Substitutions in a minibinder against FlgN

The target was the flagellar protein FlgN from an unclassified Helicobacter.

Target sequence: MLIKFLSDAISNLEELIKISNLDMQDIKEANHDAIFQRLESKNNAILMFDRNKDLARDAMLKLSKENPNKSIEEILNPEALMLIDKMRDGLKTLREINKNYAKSVVAVYEFYNSLLENIIPSQRDGYSNKLYSKVDLLRIEA

Starting binder: PSKEFIEFLEEALKEVESAVKEEGDEELEEEIKIIEEAIEEAADSENEEEKEITLALIKQFFKQFLLLLN

Predicted complex (target, then binder):
């Protein structure tokens, strides 16, 4: 039971990382429809990860209570310990992706604010391929 | 954007702000302040499609951030 919950949680986490990387690419390309098409799958992966993580935690607590004279490290086999480490690494990866995602969202917001002021935005590499064509008509090299 | 959506974002924002401040991530703190501005502007707007897009992106950031706290 524990190995299954850990493996399933890792599968959910890997799907989250995959979707989050695709979302990062699509934000940079202003392809918001693709992001929204994946929302259901992303939300499901979040819910399933949280559930499988909690089930794994509960299983480990039960094993610890059933073996009061042993530490959890003595109870868990090497496969379970490896899967726990893999989950920690994946969570670290997702955390960094999410921070970069926040930066991209802020960049999108600030770019739209520049357009609303009727001021030609700084011509930076990155976002807003669709909006870049409007800026190109005014062509300002900072 | 609906009043209920804005209220959800504002509630999530409080939780995210508190966690970011506790972590001491100054760069993310600055980004969260800008996100707060975006939510406030959208709260004063009526059904602007571009602002709804930005808010949906913010919601996804918040949901994933809060997942990672646990």
């Amino acid at each position: 039971m524990l190995i299954k919950f850990l493996s399933d949680a890792i599968s959910n986490l890997e799907e989250l990382i995959k979707i989050s990387n695709l979302d990062m690419q699509d934000i940079k390309e202003a392809n918001h429809d693709a992001i929204f098409q994946r929302l259901e799958s992303k939300n499901n992966a979040i819910l399933m990860f949280d559930r499988n993580k909690d089930l794994a935690r509960d299983a480990m607590l039960k094993l610890s209570k059933e073996n009061p004279n042993k530490s959890i490290e003595e109870i868990l086999n090497p496969e379970a310990l490896m899967l726990i480490d893999k989950m920690r690494d994946g969570l670290k990866t997702l955390r960094e992706i999410n921070k970069n995602y926040a930066k991209s969202v802020v960049a999108v917001y600030e770019f739209y604010n520049s357009l609303l002021e009727n001021i030609i935005p700084s011509q930076r590499d990155g976002y807003s391929n669709k909006l870049y064509s409007k800026v190109d008509l005014l062509r300002i090299e900072a | 954007p609906s009043k209920e959506f804005i209220e959800f974002l504002e509630e999530a924002l409080k939780e995210v702000e508190s966690a970011v401040k506790e972590e001491g991530d100054e760069e993310l703190e600055e980004e969260i302040k800008i996100i707060e501005e975006a939510i406030e502007e959208a709260a004063d707007s009526e059904n602007e499609e571009e602002k709804e897009i930005t808010l949906a992106l913010i919601k996804q950031f918040f949901k994933q951030f809060l997942l990672l706290l646990n």

All structures and effects described here came from computation, and none was measured by experiment.

In this binder, A56T and Q64V were predicted to boost binding. On the third helix, Thr56 kept the alanine's contact with target Phe36 and also reached Leu39. Gln64 had hydrogen-bonded to target Ser20 and Asn98, and valine gave up those bonds while staying against Leu94 and Asn98. Binder Gln60 gained a hydrogen bond to target Asn43. Compact, branched side chains may have suited this largely nonpolar surface, although the two effects could not be separated. The variant became the working design.

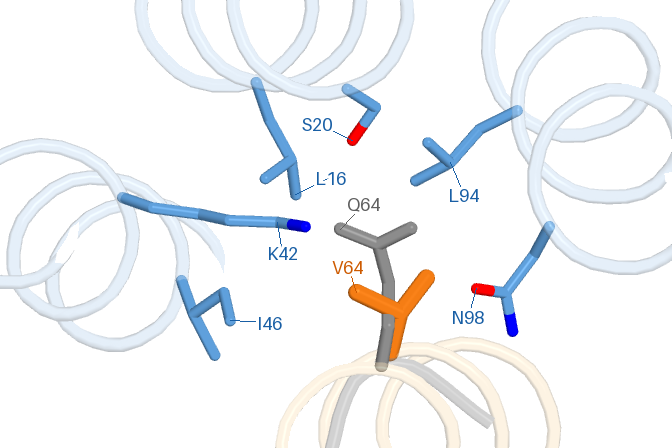
Q64V near target Ser20, Leu94 and Asn98, with the old side chain in gray, the new one in orange and target residues in blue. Each close-up shows one of several predicted models, with close polar atoms joined by dashes; the description keeps to bonds found in a majority of the models.

The computed verdict on the next step, D25I with Q60M, was essentially unchanged binding. Asp25, in a binder loop, lost its salt bridge to target Lys99, but binder Glu27 switched from target Lys103 to Lys99, and binder Glu31 took over Lys103. Met60 traded the hydrogen bond to target Asn43 for packing along Leu39, Lys42 and Asn43. The binder's acids seemed able to cover for one another. Neither substitution was kept.

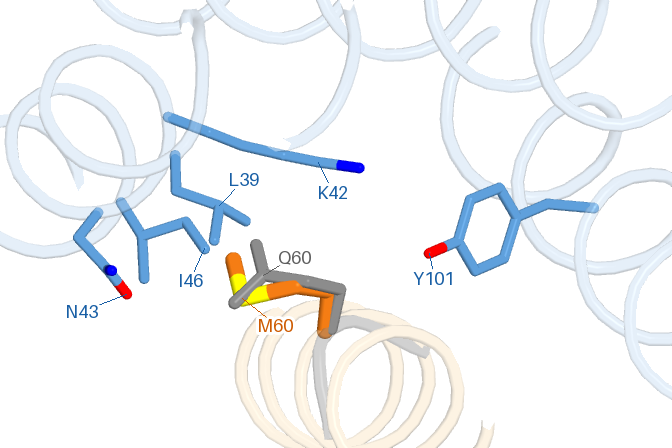
Q60M beside target Leu39, Lys42 and Asn43.

In the E27Y and E37L variant, predicted recognition of the target was much poorer. Both sites lay on the second helix. Tyr27 abandoned the salt bridge to target Lys103 and hydrogen-bonded to Arg95, while Leu37 lost the glutamate's faint contact with target Tyr109. The binder shifted, and its Glu23 and Asp25 lost their bridges to target Arg95 and Lys99. Removing an acid opposite this basic patch was a plausible cause, and the pair was dropped.

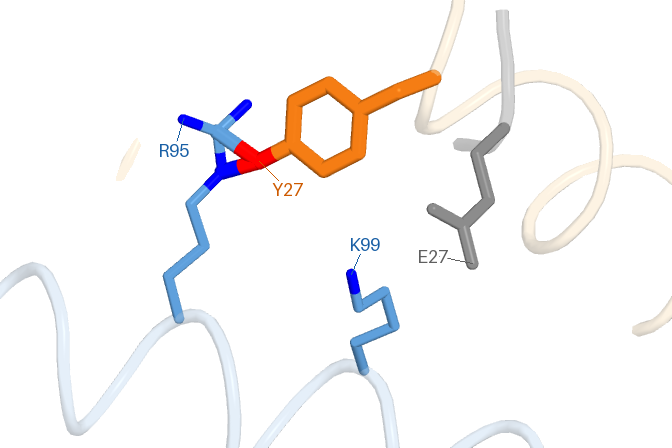
E27Y near target Arg95 and Lys99, with the old binder laid onto the new pose.

In silico, E27N with E41K sharply lowered affinity for the target. Neutral Asn27 could not replace the bridge to target Lys103 and only grazed Arg95. Lys41, farther along the second helix, formed a salt bridge with target Glu110, and the binder's N-terminal end reached target Leu138 and Arg139. These gains apparently did not offset a shifted pose in which binder Glu23 and Asp25 again lost their bridges. The working design stood.

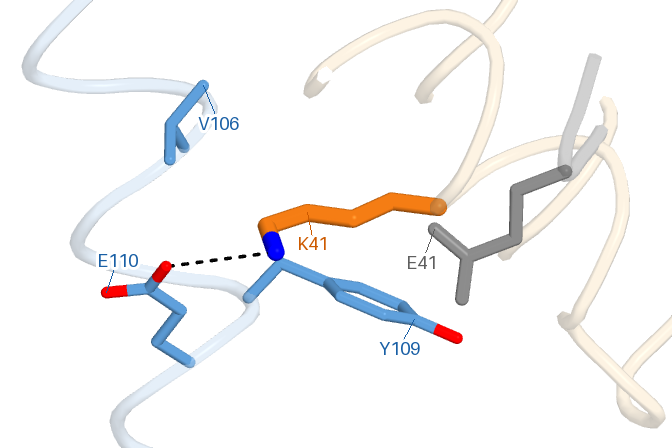
E41K near target Tyr109 and Glu110, with the old binder laid onto the new pose.

Once A38V and E41K were introduced, the modelled interaction persisted almost unaltered. Val38 rested against target Tyr109 as the alanine had. Lys41 lost the glutamate's hydrogen bond to that tyrosine and only brushed it and target Asn113. Lysine was therefore tolerable here, which pointed to E27N as the likelier problem in the previous step. The pair was not adopted.

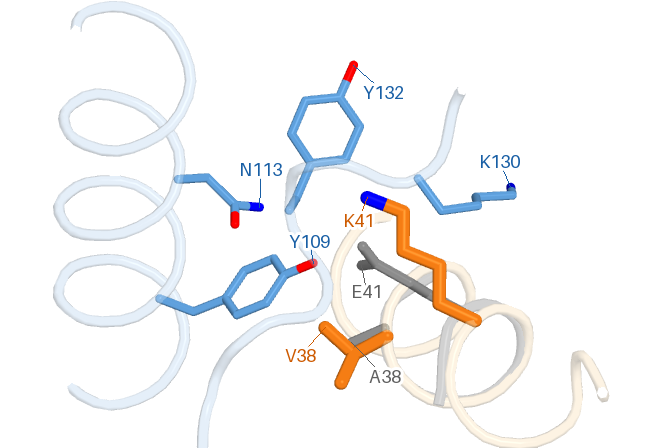
E41K and A38V near target Tyr109 and Asn113.

The sequence containing E31D and E37A was predicted to bind the target about as tightly as the working design. The shorter Asp31, on the second helix, still touched target Val106 but no longer Lys103, against which binder Glu27 now lay. Ala37 was as marginal to target Tyr109 as the glutamate had been. Keeping the charge at position 31 may have been enough, and position 37 seemed to matter little. Neither change was carried forward.

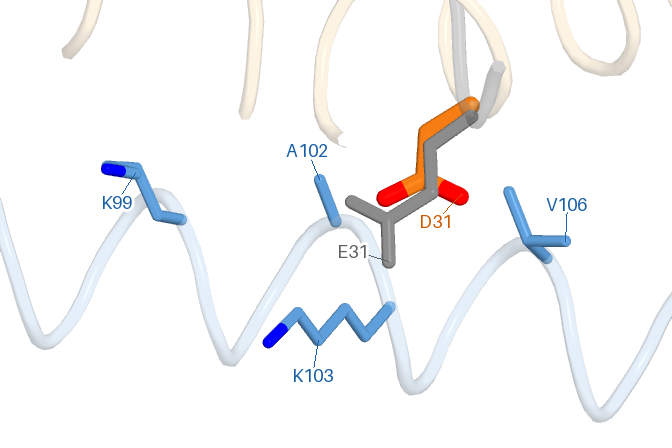
E31D near target Lys103 and Val106.

In this binder, L57I and L68W were expected to reduce binding severely. On the third helix, Leu57 had nestled among target Ile27, Ile35 and Val105, and Leu68 against target Leu91, Leu94 and Arg95. The variant could not be placed reliably, so its contacts were unknown. Isoleucine branches closer to the backbone and tryptophan is far bulkier, and either might have spoiled a close fit. Both leucines stayed.

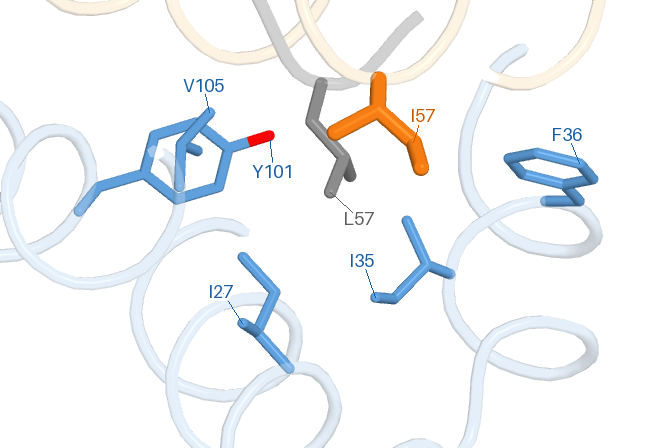
L57I near target Ile27, Ile35 and Val105, with the variant laid onto the earlier design's pose.

The predicted verdict on E23N with L68F was greatly reduced binding. Asn23, on the first helix, lost the glutamate's salt bridge to target Arg95. Phe68 touched the same target residues as the leucine, Leu91, Leu94 and Arg95, but the binder moved. That bridge had also vanished in the D25I and Q60M variant at no evident cost, so the larger ring was suspect, though the contacts did not settle the matter. The pair was discarded.

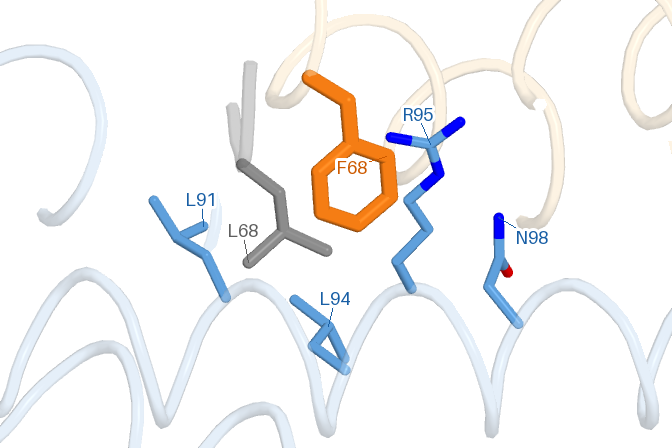
L68F beside target Leu91, Leu94 and Arg95.

In the L28F and L68W variant, modelled recognition of the target was far poorer. Leu28, on the second helix, had skimmed target Lys99 and Ala102, whereas Phe28 lay against Arg95. Trp68 lost target Leu94 and picked up Lys92. As the pose changed, binder Thr56 left target Leu39 and binder Glu31 left target Val106. Every aromatic tried at position 68 had accompanied a large loss, suggesting limited room there. The working design was retained.

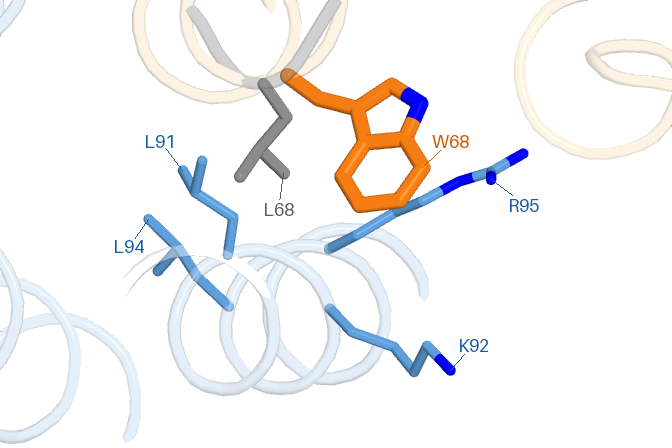
L68W among target Leu91, Lys92, Leu94 and Arg95.

In silico, I35L with K63R did not appreciably alter affinity for the target. Binder Leu35 met target Val106 as the isoleucine had, and Arg63, on the third helix, preserved the lysine's hydrogen bond to target Asn43. Both substitutions conserved the original chemistry, which probably explained the tolerance despite a shifted pose and a lost bridge between binder Glu23 and target Arg95. Neither was kept.

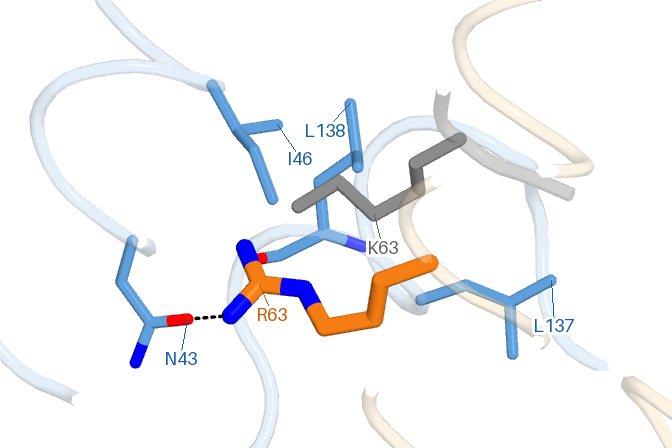
K63R near target Asn43 and Ile46.

Once V64T and L67K were introduced, the predicted interaction weakened drastically. On the third helix, Val64 had contacted target Leu94 and Asn98, and Leu67 had covered target Ile46, Phe49 and Asp50. No trustworthy arrangement emerged for the variant. A hydroxyl and a positive charge would both be costly to bury here, but glutamine had been workable at position 64, making the lysine the stronger suspect. The pair was rejected.

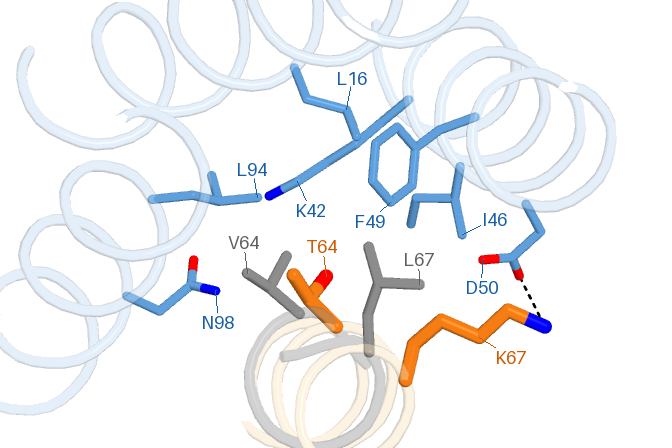
L67K and V64T near target Ile46, Phe49, Leu94 and Asn98.

The sequence containing E27W and I58F bound the target much more loosely in the prediction. Trp27 lay against target Arg95 instead of pairing with Lys103. Phe58, on the third helix, pressed on target Val105 and Val106, where isoleucine had only grazed Val105. The binder shifted, its Glu31 lost target Lys103 and Val106, and its Asp25 lost target Lys99. Added nonpolar contact apparently could not replace the charge pairing, and the ring at 58 may itself have crowded the site. Neither change was adopted.

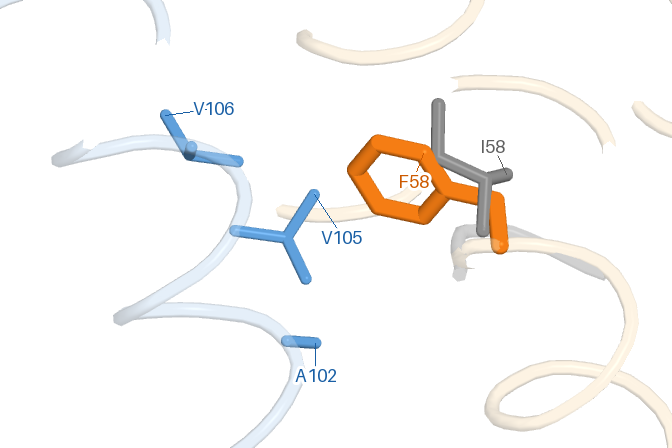
I58F near target Ala102, Val105 and Val106.

In this binder, L28A and E31K were predicted to reduce binding heavily, and no dependable pose was found. Leu28 had lightly touched target Lys99 and Ala102, and Glu31 had lain along target Lys103 and Val106. Since aspartate had been tolerated at position 31, repulsion between the new lysine and the target's lysines was a reasonable inference, although removing the leucine could also have contributed. The working design did not change.

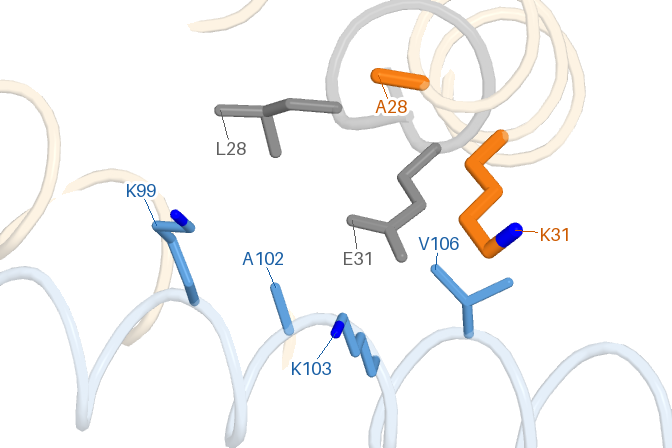
E31K and L28A near target Lys99, Ala102, Lys103 and Val106.

The computed verdict on E27L with L67F was strongly reduced binding. Leu27 lost the bridge to target Lys103 and found no stable partner. Phe67 kept the leucine's contacts and added target Leu16, Leu91 and Leu94, but the binder shifted, pulling its Ile53 from target Phe36 and its Thr56 from target Leu39. The ring may have levered the third helix away, or the missing acid may have sufficed. Both substitutions were dropped.

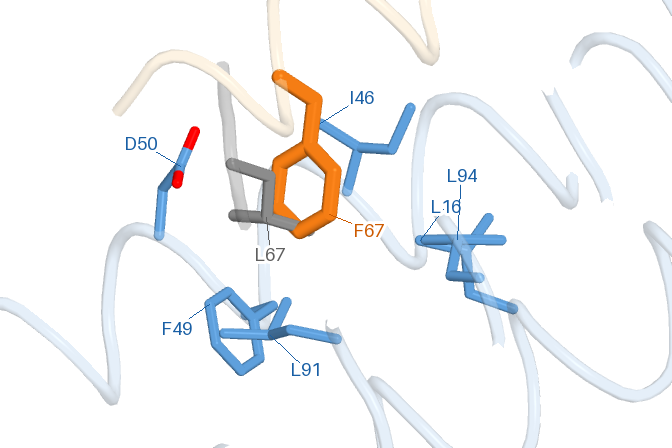
L67F among target Leu16, Ile46, Phe49, Leu91 and Leu94.

In the A42V and F65M variant, predicted recognition of the target was better. Ala42, on the second helix, had made no lasting contact, whereas valine reached target Tyr109. Met65, on the third helix, only brushed target Asn98, like the phenylalanine before it. The binder settled differently, with its Asp25 adding a bridge to target Arg95 and its Glu27 one to target Lys99, while its Thr54 left target Tyr109. The new valine contact and richer charge pairing could explain the gain, though neither substitution was tested alone. This became the working design.

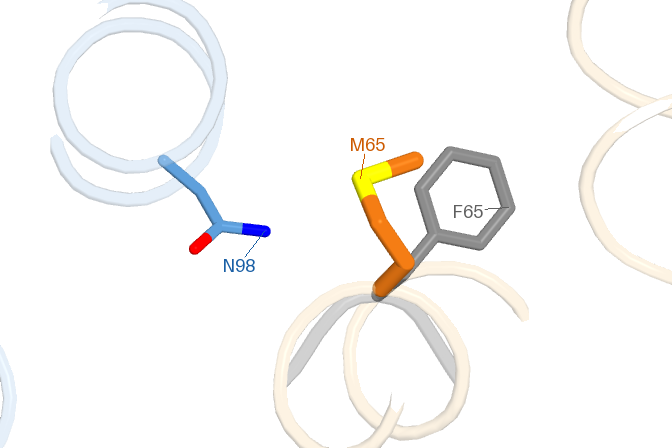
F65M beside target Asn98.

In silico, L28A with E50M lowered affinity for the target substantially. In the new working design, Leu28 leaned on target Lys99 and Glu50, on the third helix, on target Tyr112. Ala28 only skimmed target Arg95, and Met50 hardly reached the tyrosine. With the pose altered, binder Glu27 no longer lay along target Lys99 and Lys103, so the leucine may have helped seat the acidic stretch around it. The pair was not kept.

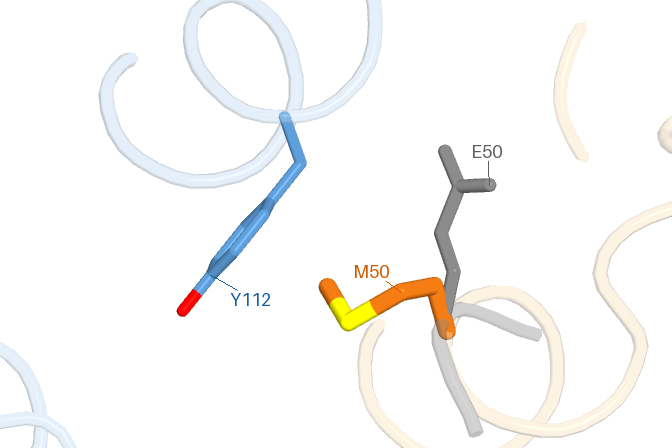
E50M beside target Tyr112.

Once L28A and I34Q were introduced, the modelled interaction weakened greatly. Ala28 again made only faint contacts. Ile34, on the second helix, had spanned target Val106 and Tyr109, and the polar glutamine held only Val106. The binder moved, and its Glu41 lost the hydrogen bond to target Tyr109. L28A had now fared badly with three different partners, which implicated it without clearing I34Q. The working design stood.

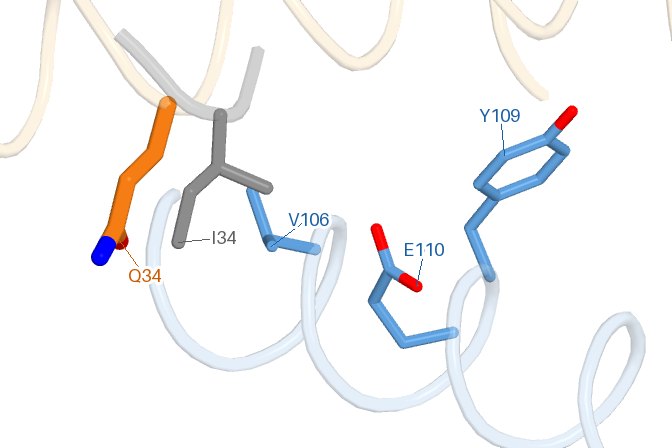
I34Q near target Val106, Tyr109 and Glu110.

The sequence containing A38V and E41K, this time built on the updated working design, was predicted to bind with roughly unchanged tightness. Val38 stayed against target Tyr109, and Lys41 replaced the hydrogen bond with packing on that residue, as its long aliphatic stem allows. The pose shifted and binder Glu31 and Ile35 lost target Val106, yet the hydrogen bond again appeared dispensable. The pair was left out.

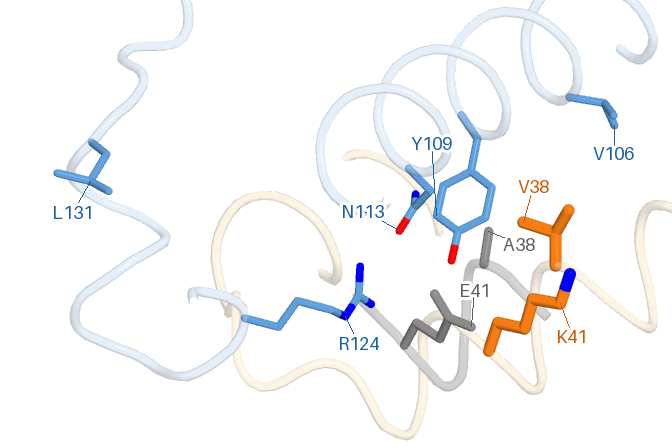
E41K and A38V near target Val106, Tyr109 and Asn113.

In this binder, D25L and L57M were expected to reduce binding steeply. Leu25 forfeited the aspartate's bridges to target Arg95 and Lys99. Met57 kept target Ile27 and Val105 and reached Val108, but lost target Ile35 and the backbone hydrogen bond to Tyr101. In the shifted pose, binder Glu23 and Glu27 also lost bridges. The earlier tolerance of D25I cast suspicion on the methionine, although Asp25 had since gained a partner and may have mattered more. Neither substitution was kept.

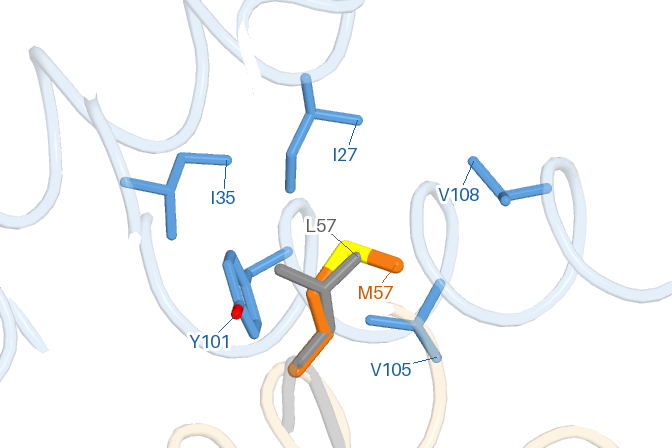
L57M among target Ile27, Ile35, Tyr101, Val105 and Val108.

The best design overall carried A42V, A56T, Q64V and F65M. It had a confidently modelled interface and was predicted to bind far better than the starting binder.

Final binder: PSKEFIEFLEEALKEVESAVKEEGDEELEEEIKIIEEAIEEVADSENEEEKEITLTLIKQFFKVMLLLLN

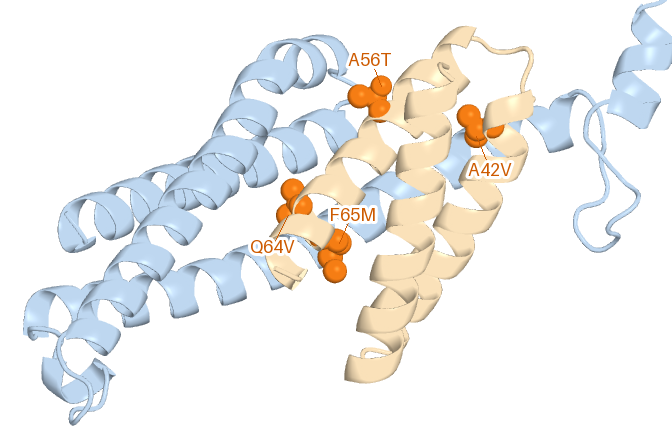
The whole final complex, with the target in pale blue, the binder in pale orange and side chains that differ from the start as orange spheres.

The predictions favored a third helix with moderately sized side chains along the target's nonpolar surface: Leu57 against target Ile27, Ile35 and Val105, Phe61 against Tyr101 and Ala102, Leu67 against Ile46 and Phe49, and Val64 and Leu68 around Leu94. Binder Thr56 covered target Phe36 and Leu39, while binder Gln60 and Lys63 offered hydrogen bonds to target Asn43. On the second helix, nonpolar residues at 34, 35, 38 and 42 suited target Val106 and Tyr109. Facing target Arg95, Lys99 and Lys103, the predictions favored acids at binder positions 23, 25, 27 and 31, above all Glu27, with Leu28 beside it.

Since substitutions came in pairs, individual blame remained an inference. The predictions nonetheless argued against neutralizing binder position 27, reversing the charge at 31, replacing the leucines at 28 or 57, putting lysine at 67, or placing aromatic rings at 58, 67 or 68. Positions 37, 38, 41, 60 and 63 appeared more forgiving.